# Mutating a minibinder against an Imm33-like domain-containing protein

The target is an Imm33-like domain-containing protein from Flavobacteriaceae, or possibly one domain of it: MKENIESQKSICKKYNSEFKPLDGQLFVGIATDLEIEPINGLRHPAHGTMNGWYIWSGEWSDSDDFFKPICIEHLIEMQPEISKYLGLDIGFRFQIDSKGYEDVWFDEKITRLE

The starting design is a three-helix minibinder of 67 residues: PEEMEKEIRELMVIAKKNMDNAKAEQAKFILQVLYSMVKGWEKSSEKERKQIEQMLKDFREILDKMQ

Backbone model:
Amino acid sequence: MKENIESQKSICKKYNSEFKPLDGQLFVGIATDLEIEPINGLRHPAHGTMNGWYIWSGEWSDSDDFFKPICIEHLIEMQPEISKYLGLDIGFRFQIDSKGYEDVWFDEKITRLE
Amino acid sequence: PEEMEKEIRELMVIAKKNMDNAKAEQAKFILQVLYSMVKGWEKSSEKERKQIEQMLKDFREILDKMQ
Repeated sequence: MKENIESQKSICKKYNSEFKPLDGQLFVGIATDLEIEPINGLRHPAHGTMNGWYIWSGEWSDSDDFFKPICIEHLIEMQPEISKYLGLDIGFRFQIDSKGYEDVWFDEKITRLE
Repeated sequence: PEEMEKEIRELMVIAKKNMDNAKAEQAKFILQVLYSMVKGWEKSSEKERKQIEQMLKDFREILDKMQ
């Protein structure tokens, strides 16, 4: 937990993001099959029981149940390499792979869903 | 719960008609999670069911305000 926070702050500093820690009681939207690369993430404003993060691999599809809720701890157990990005502010997106590719950017368009 | 699934699919269509591409993507993500929550309705507590219902209502209100 403390190591996750320090790495989150480091990523926020690297990409000029305000540090926005997650509420541990809210859920992340995750696609069920994260075996493909790249792994993608983006952060919407929180809504209901969702903290705003959506994580998927490969291409998004419009299948009705493409995303499902997962708690933060379970997500980190499945994919520990994403934990350092989870402190990025609303509007941030990332794309990573296991070979060191990392792309982090701000997308103002996704901050508008209230 | 099958009625809620149908409503969520209808809201996905409405979101596309009433939003630019960026907003339609955002709306679909939330609706996709809501759809998965409704599929688990039988195993959900009363508290969880009320949360699902409130989220659906809130999202509909968000769409109405954008029109």

The site is built largely from strands and loops. Target L42, Y54, W56, W60 and F67 form a mostly aromatic patch, bordered by an acidic loop carrying D62, D64 and D65, a loop carrying H44 and H47, and a helix carrying K109 and I110. The binder lays helix 2 across the patch, with helix 1 beside the acidic loop and helix 3 beside the histidine loop.

All structures and outcomes here are computed, so experiments might tell a different story. Every mutation is in the binder and is made on the incumbent, the best design so far.

Design 1. E25F changes a glutamate with no steady target contact, and F29V shrinks a phenylalanine lying against target L42, H44, Y54, W60 and F67. The pair is expected to enhance affinity greatly and becomes the incumbent. F25 reaches target H44, K109 and I110, while V29 keeps only Y54, W60 and F67. Burying the new ring plausibly helps, though this comparison cannot separate the mutations.

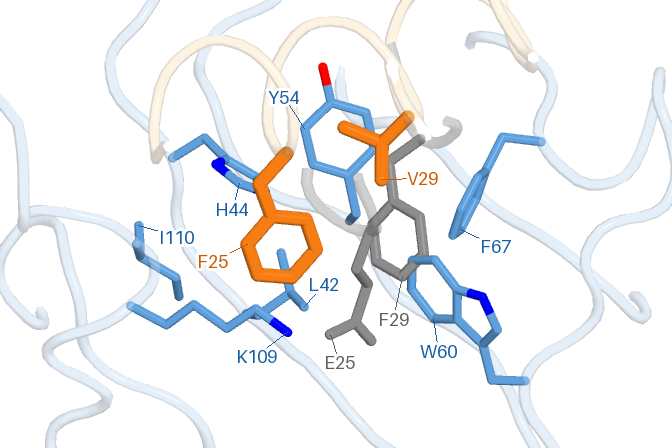
E25F and F29V near target H44, Y54, F67 and I110, with old side chains gray, new ones orange and target residues blue. Here and below, any dashes link polar atoms that lie close in one sampled model; a bond that most other predictions lack is treated as absent in the text.

Design 2. K28M removes a salt bridge to target D62, and F59Q replaces a ring resting on target H47. This design comes out ahead in the prediction, and both mutations are carried forward. M28 lies against target W60 and D62, Q59 hydrogen-bonds to H47, and binder K16 now supplies a salt bridge to D62. Covering the tryptophan, giving the histidine a polar partner, or both may account for the gain.

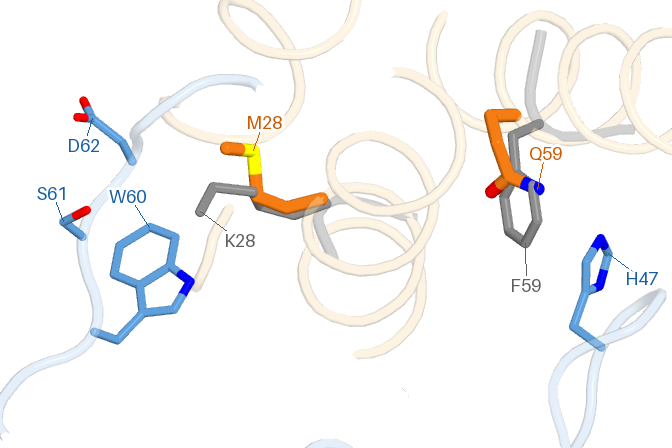
K28M and F59Q with target H47, W60 and D62.

Design 3. M12L alters a methionine touching target D64, while I30N makes a nonpolar neighbor of target H47 polar. The result is predicted to bind far more weakly and is set aside. L12 still meets target D64 and N30 hydrogen-bonds to target Y54, but binder K16 loses its salt bridge. That loss or the cost of burying an amide could contribute.

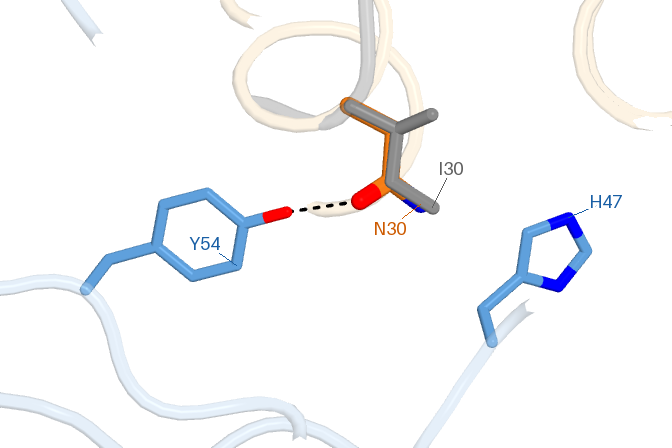
I30N with target H47 and Y54.

Design 4. Q26T and Q32W replace two glutamines on helix 2. Q26 touches target H44 and hydrogen-bonds to the P45 backbone; Q32 hydrogen-bonds to target W60 and the backbone of S61 and S63. The design falls far behind in the prediction. It cannot be placed reliably on the target, so a misfit of the bulky tryptophan is only a conjecture.

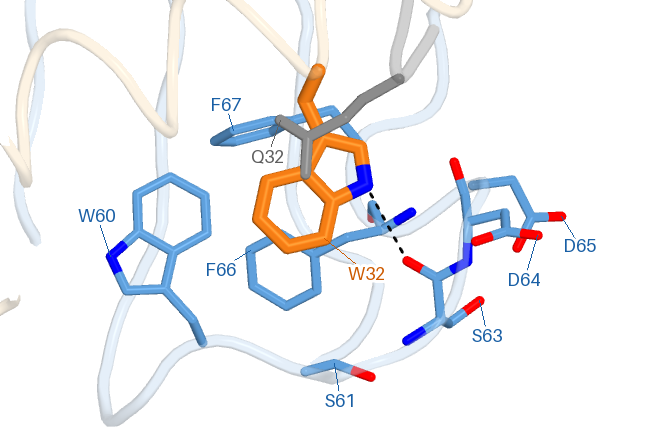
Q32W with target W60, S61, S63 and F67.

Design 5. L31K and Q32K put lysines in place of a leucine that grazes target D64 and the glutamine bonded to target W60, S61 and S63. A much weaker binder is expected. No trustworthy arrangement of the complex emerges, but the result suggests that adding positive charge near an acidic loop is not enough.

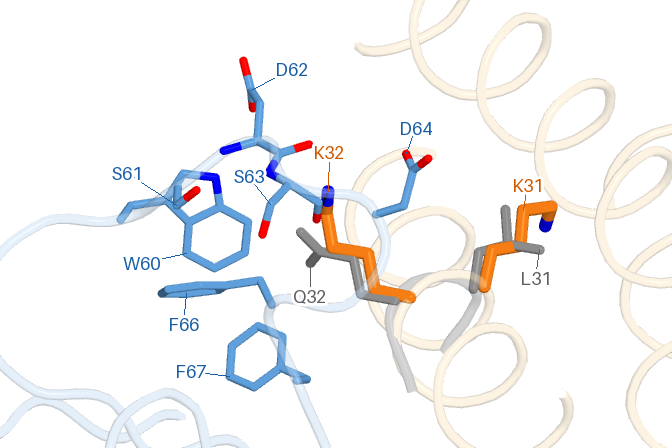
L31K and Q32K with target W60, D62 and D64.

Design 6. V29S changes a valine against target Y54 and F67, and Y35I a tyrosine alongside target D64 and D65. Predicted affinity is about unchanged, so the incumbent stays. S29 hydrogen-bonds to target H44 and retains Y54, while I35 keeps both aspartates. The new bond, or a salt bridge gained between binder R9 and target D64, may offset the lost F67 contact.

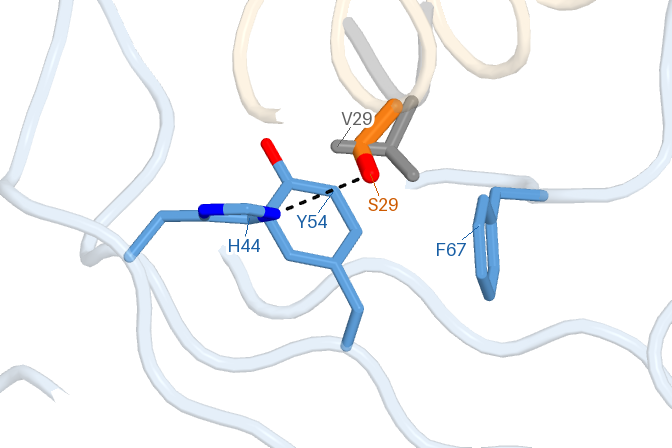
V29S with target H44, Y54 and F67.

Design 7. V29F returns the starting residue to a position where valine touches target Y54 and F67. The design is predicted to bind more tightly and becomes the incumbent. F29 spans target L42, H44, Y54, W56, W60 and F67, probably filling space that valine and serine leave open. By inference, design 1 owes its gain to E25F rather than F29V.

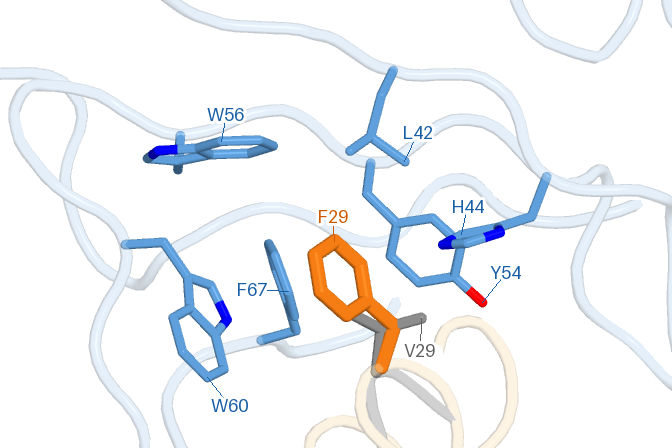
V29F with target L42, H44, Y54, W56, W60 and F67.

Design 8. Q32S shortens the glutamine that hydrogen-bonds to target W60, S61 and S63. This single mutation is expected to reduce affinity sharply. Serine bonds instead to the backbone of target D64, F66 and F67. Which groups are bonded apparently matters, and serine seems too short to reach the original ones.

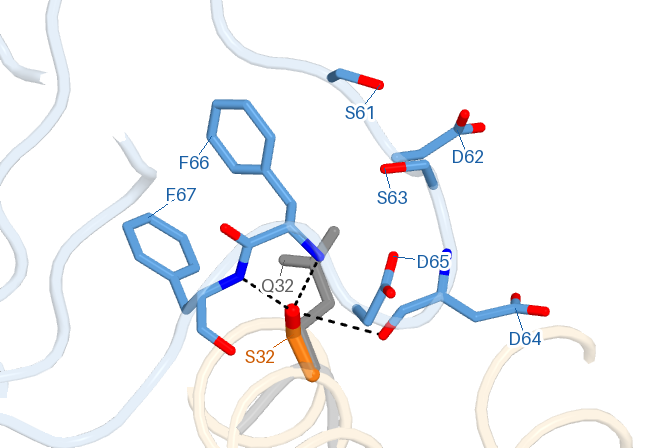
Q32S with target S61, S63, D64, F66 and F67.

Design 9. K16Y replaces the lysine paired with target D62, and A22R enlarges an alanine tucked against target I110, T111 and R112. In the prediction, this design trails by a wide margin. Its placement is too uncertain for contacts to be read; a lost charge pair and crowding by arginine are both possible causes.

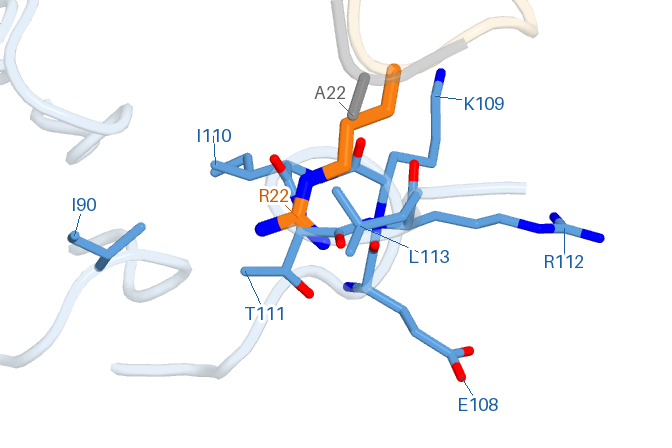
A22R, overlaid on the earlier design's pose, with target I110, T111 and R112.

Design 10. M12K adds charge where methionine touches target D64, and Q59M removes a hydrogen bond to target H47. The prediction is about level, and neither mutation is kept. K12 forms a salt bridge with target D64 and bonds to the D62 backbone, while M59 rests against H47. A gain and a loss may cancel, or both changes may matter little.

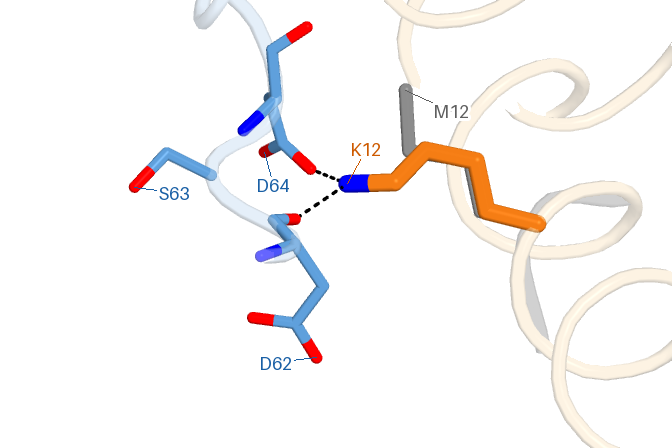
M12K with target D62, S63 and D64.

Design 11. M37G deletes a side chain that leans on target P69. Expected affinity hardly moves, and the incumbent remains. Glycine makes no lasting contact, while binder S36 gains a hydrogen bond to the target D65 backbone. The methionine's contact appears dispensable.

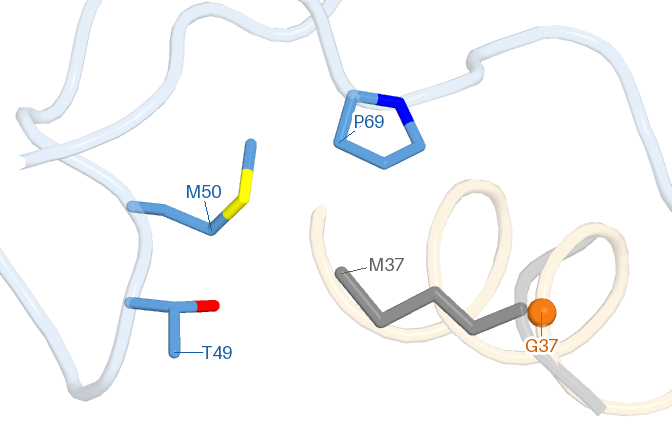
M37G with target T49, M50 and P69.

Design 12. V13A trims a helix 1 residue that has no regular partner on the target. The design is predicted to bind about as tightly as the incumbent and is not adopted. Alanine also stays clear of the target, which probably explains the indifference.

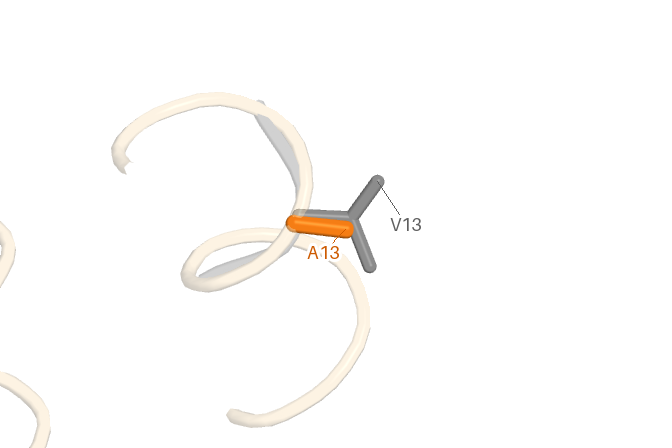
V13A, with no target residue near enough to draw.

Design 13. F25I replaces the ring against target L42, H44, K109 and I110, and V33L lengthens a valine among target M50, Y54, F67 and P69. Together they are expected to reduce affinity. I25 loses target L42 and H44, L33 trades Y54 for K68, and binder M55 parts from target G48 and T49. Either mutation could be loosening the fit around the aromatic patch.

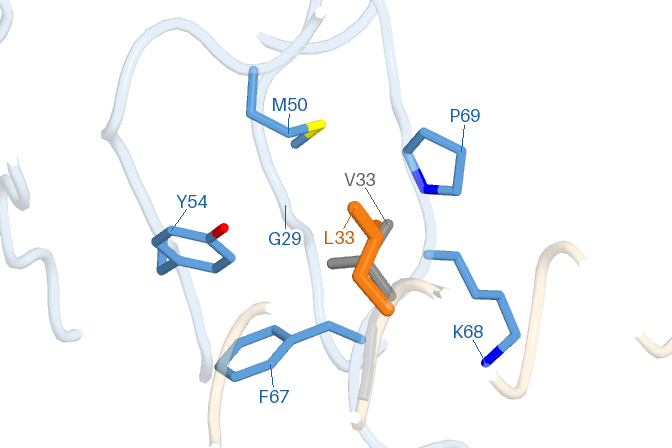
V33L with target M50, Y54, F67, K68 and P69.

Design 14. L31N makes polar a residue that only brushes target D64. Predicted binding is much the same, and the incumbent stands. Asparagine is equally peripheral. This tolerance hints that Q32K is the costlier mutation in design 5, although L31K is not tested alone.

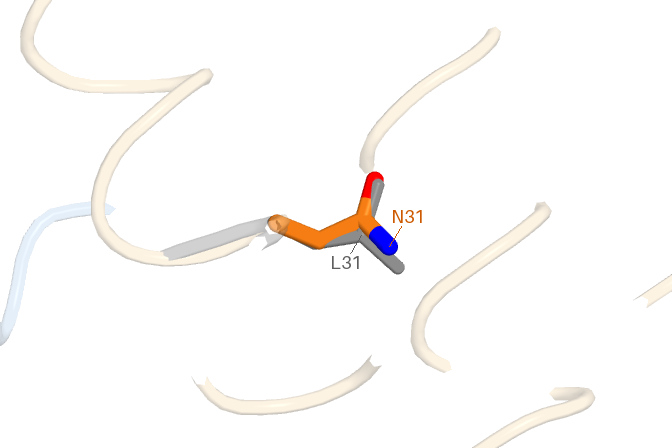
L31N, with no target residue within drawing range.

Design 15. Q32I puts a branched hydrocarbon where glutamine bonds to target W60, S61 and S63. It comes out far behind in the prediction. Isoleucine touches target W60, D62, D65, F66 and F67, but its side chain cannot hydrogen-bond. It probably covers polar groups in the loop without satisfying them.

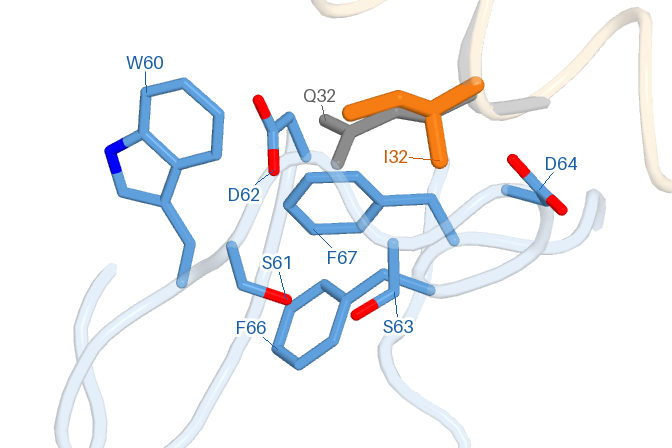
Q32I with target W60, S61, S63 and F67.

Design 16. Q26N shortens the glutamine that meets target H44 and bonds to the P45 backbone. No real change in affinity is expected, so Q26 stays. Asparagine preserves both interactions, suggesting that an amide of either length serves here.

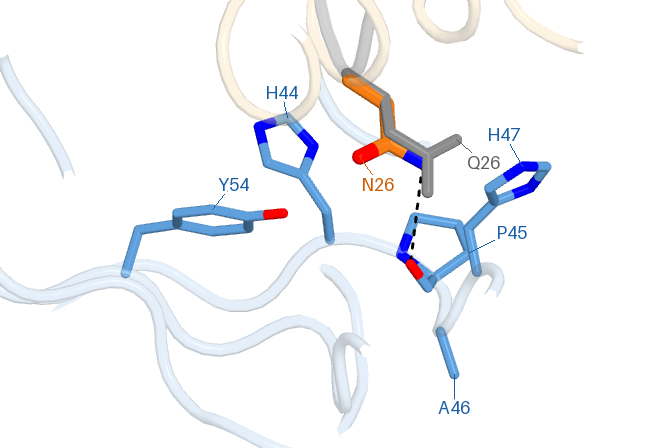
Q26N with target H44, P45 and H47.

Design 17. Q32R exchanges the amide bonded to target W60, S61 and S63 for a long, charged side chain. The design is expected to be a weaker binder, though the drop is smaller than with serine or isoleucine. Arginine forms a salt bridge with target D62 and bonds to the D62 and S63 backbone, but lacks the hydrogen bonds to W60 and S61. It seems to do only part of glutamine's job.

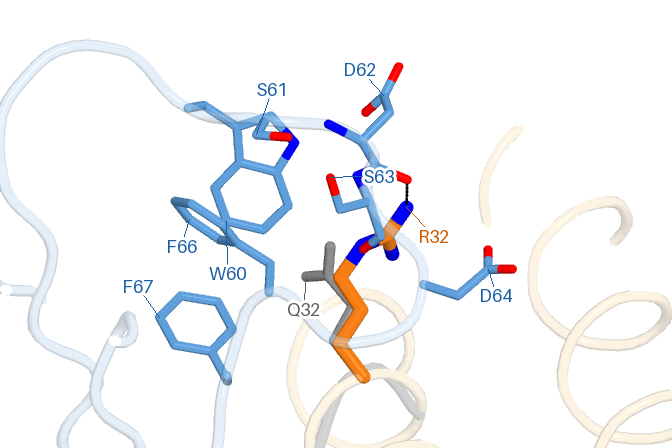
Q32R with target W60, S61, D62 and S63.

The best design overall is design 7, which differs from the start by E25F, K28M and F59Q and is predicted to bind far more tightly, with a confidently modelled interface: PEEMEKEIRELMVIAKKNMDNAKAFQAMFILQVLYSMVKGWEKSSEKERKQIEQMLKDQREILDKMQ

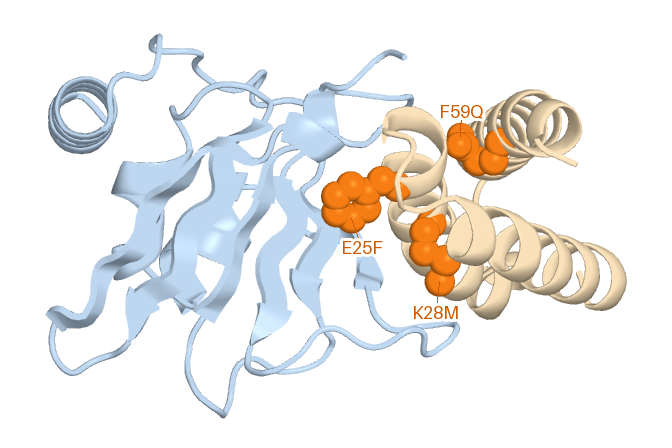
The final complex, with the target pale blue, the binder pale orange and side chains that differ from the start as orange spheres.

Against this target, the predictions favor an interface carried by binder helix 2. Glutamine at position 32 is the clearest preference, apparently because its length and amide suit target W60 and the adjoining backbone. Phenylalanine at 29 fills the aromatic patch, and a second at 25 probably helps by extending coverage to target K109 and I110.

Other preferences rest on paired mutations and are less certain. In the binder, they are methionine at 28, nonpolar residues at 30 and 33, a small residue at 22, lysine at 16 to pair with target D62, and perhaps glutamine at 59 beside target H47. Binder positions 13, 31 and 37 tolerate the single mutations tried, and 26 accepts either amide. The predictions argue against shrinking the two phenylalanines and, above all, against trading the hydrogen bonds of Q32 for a shorter, greasier or positively charged side chain.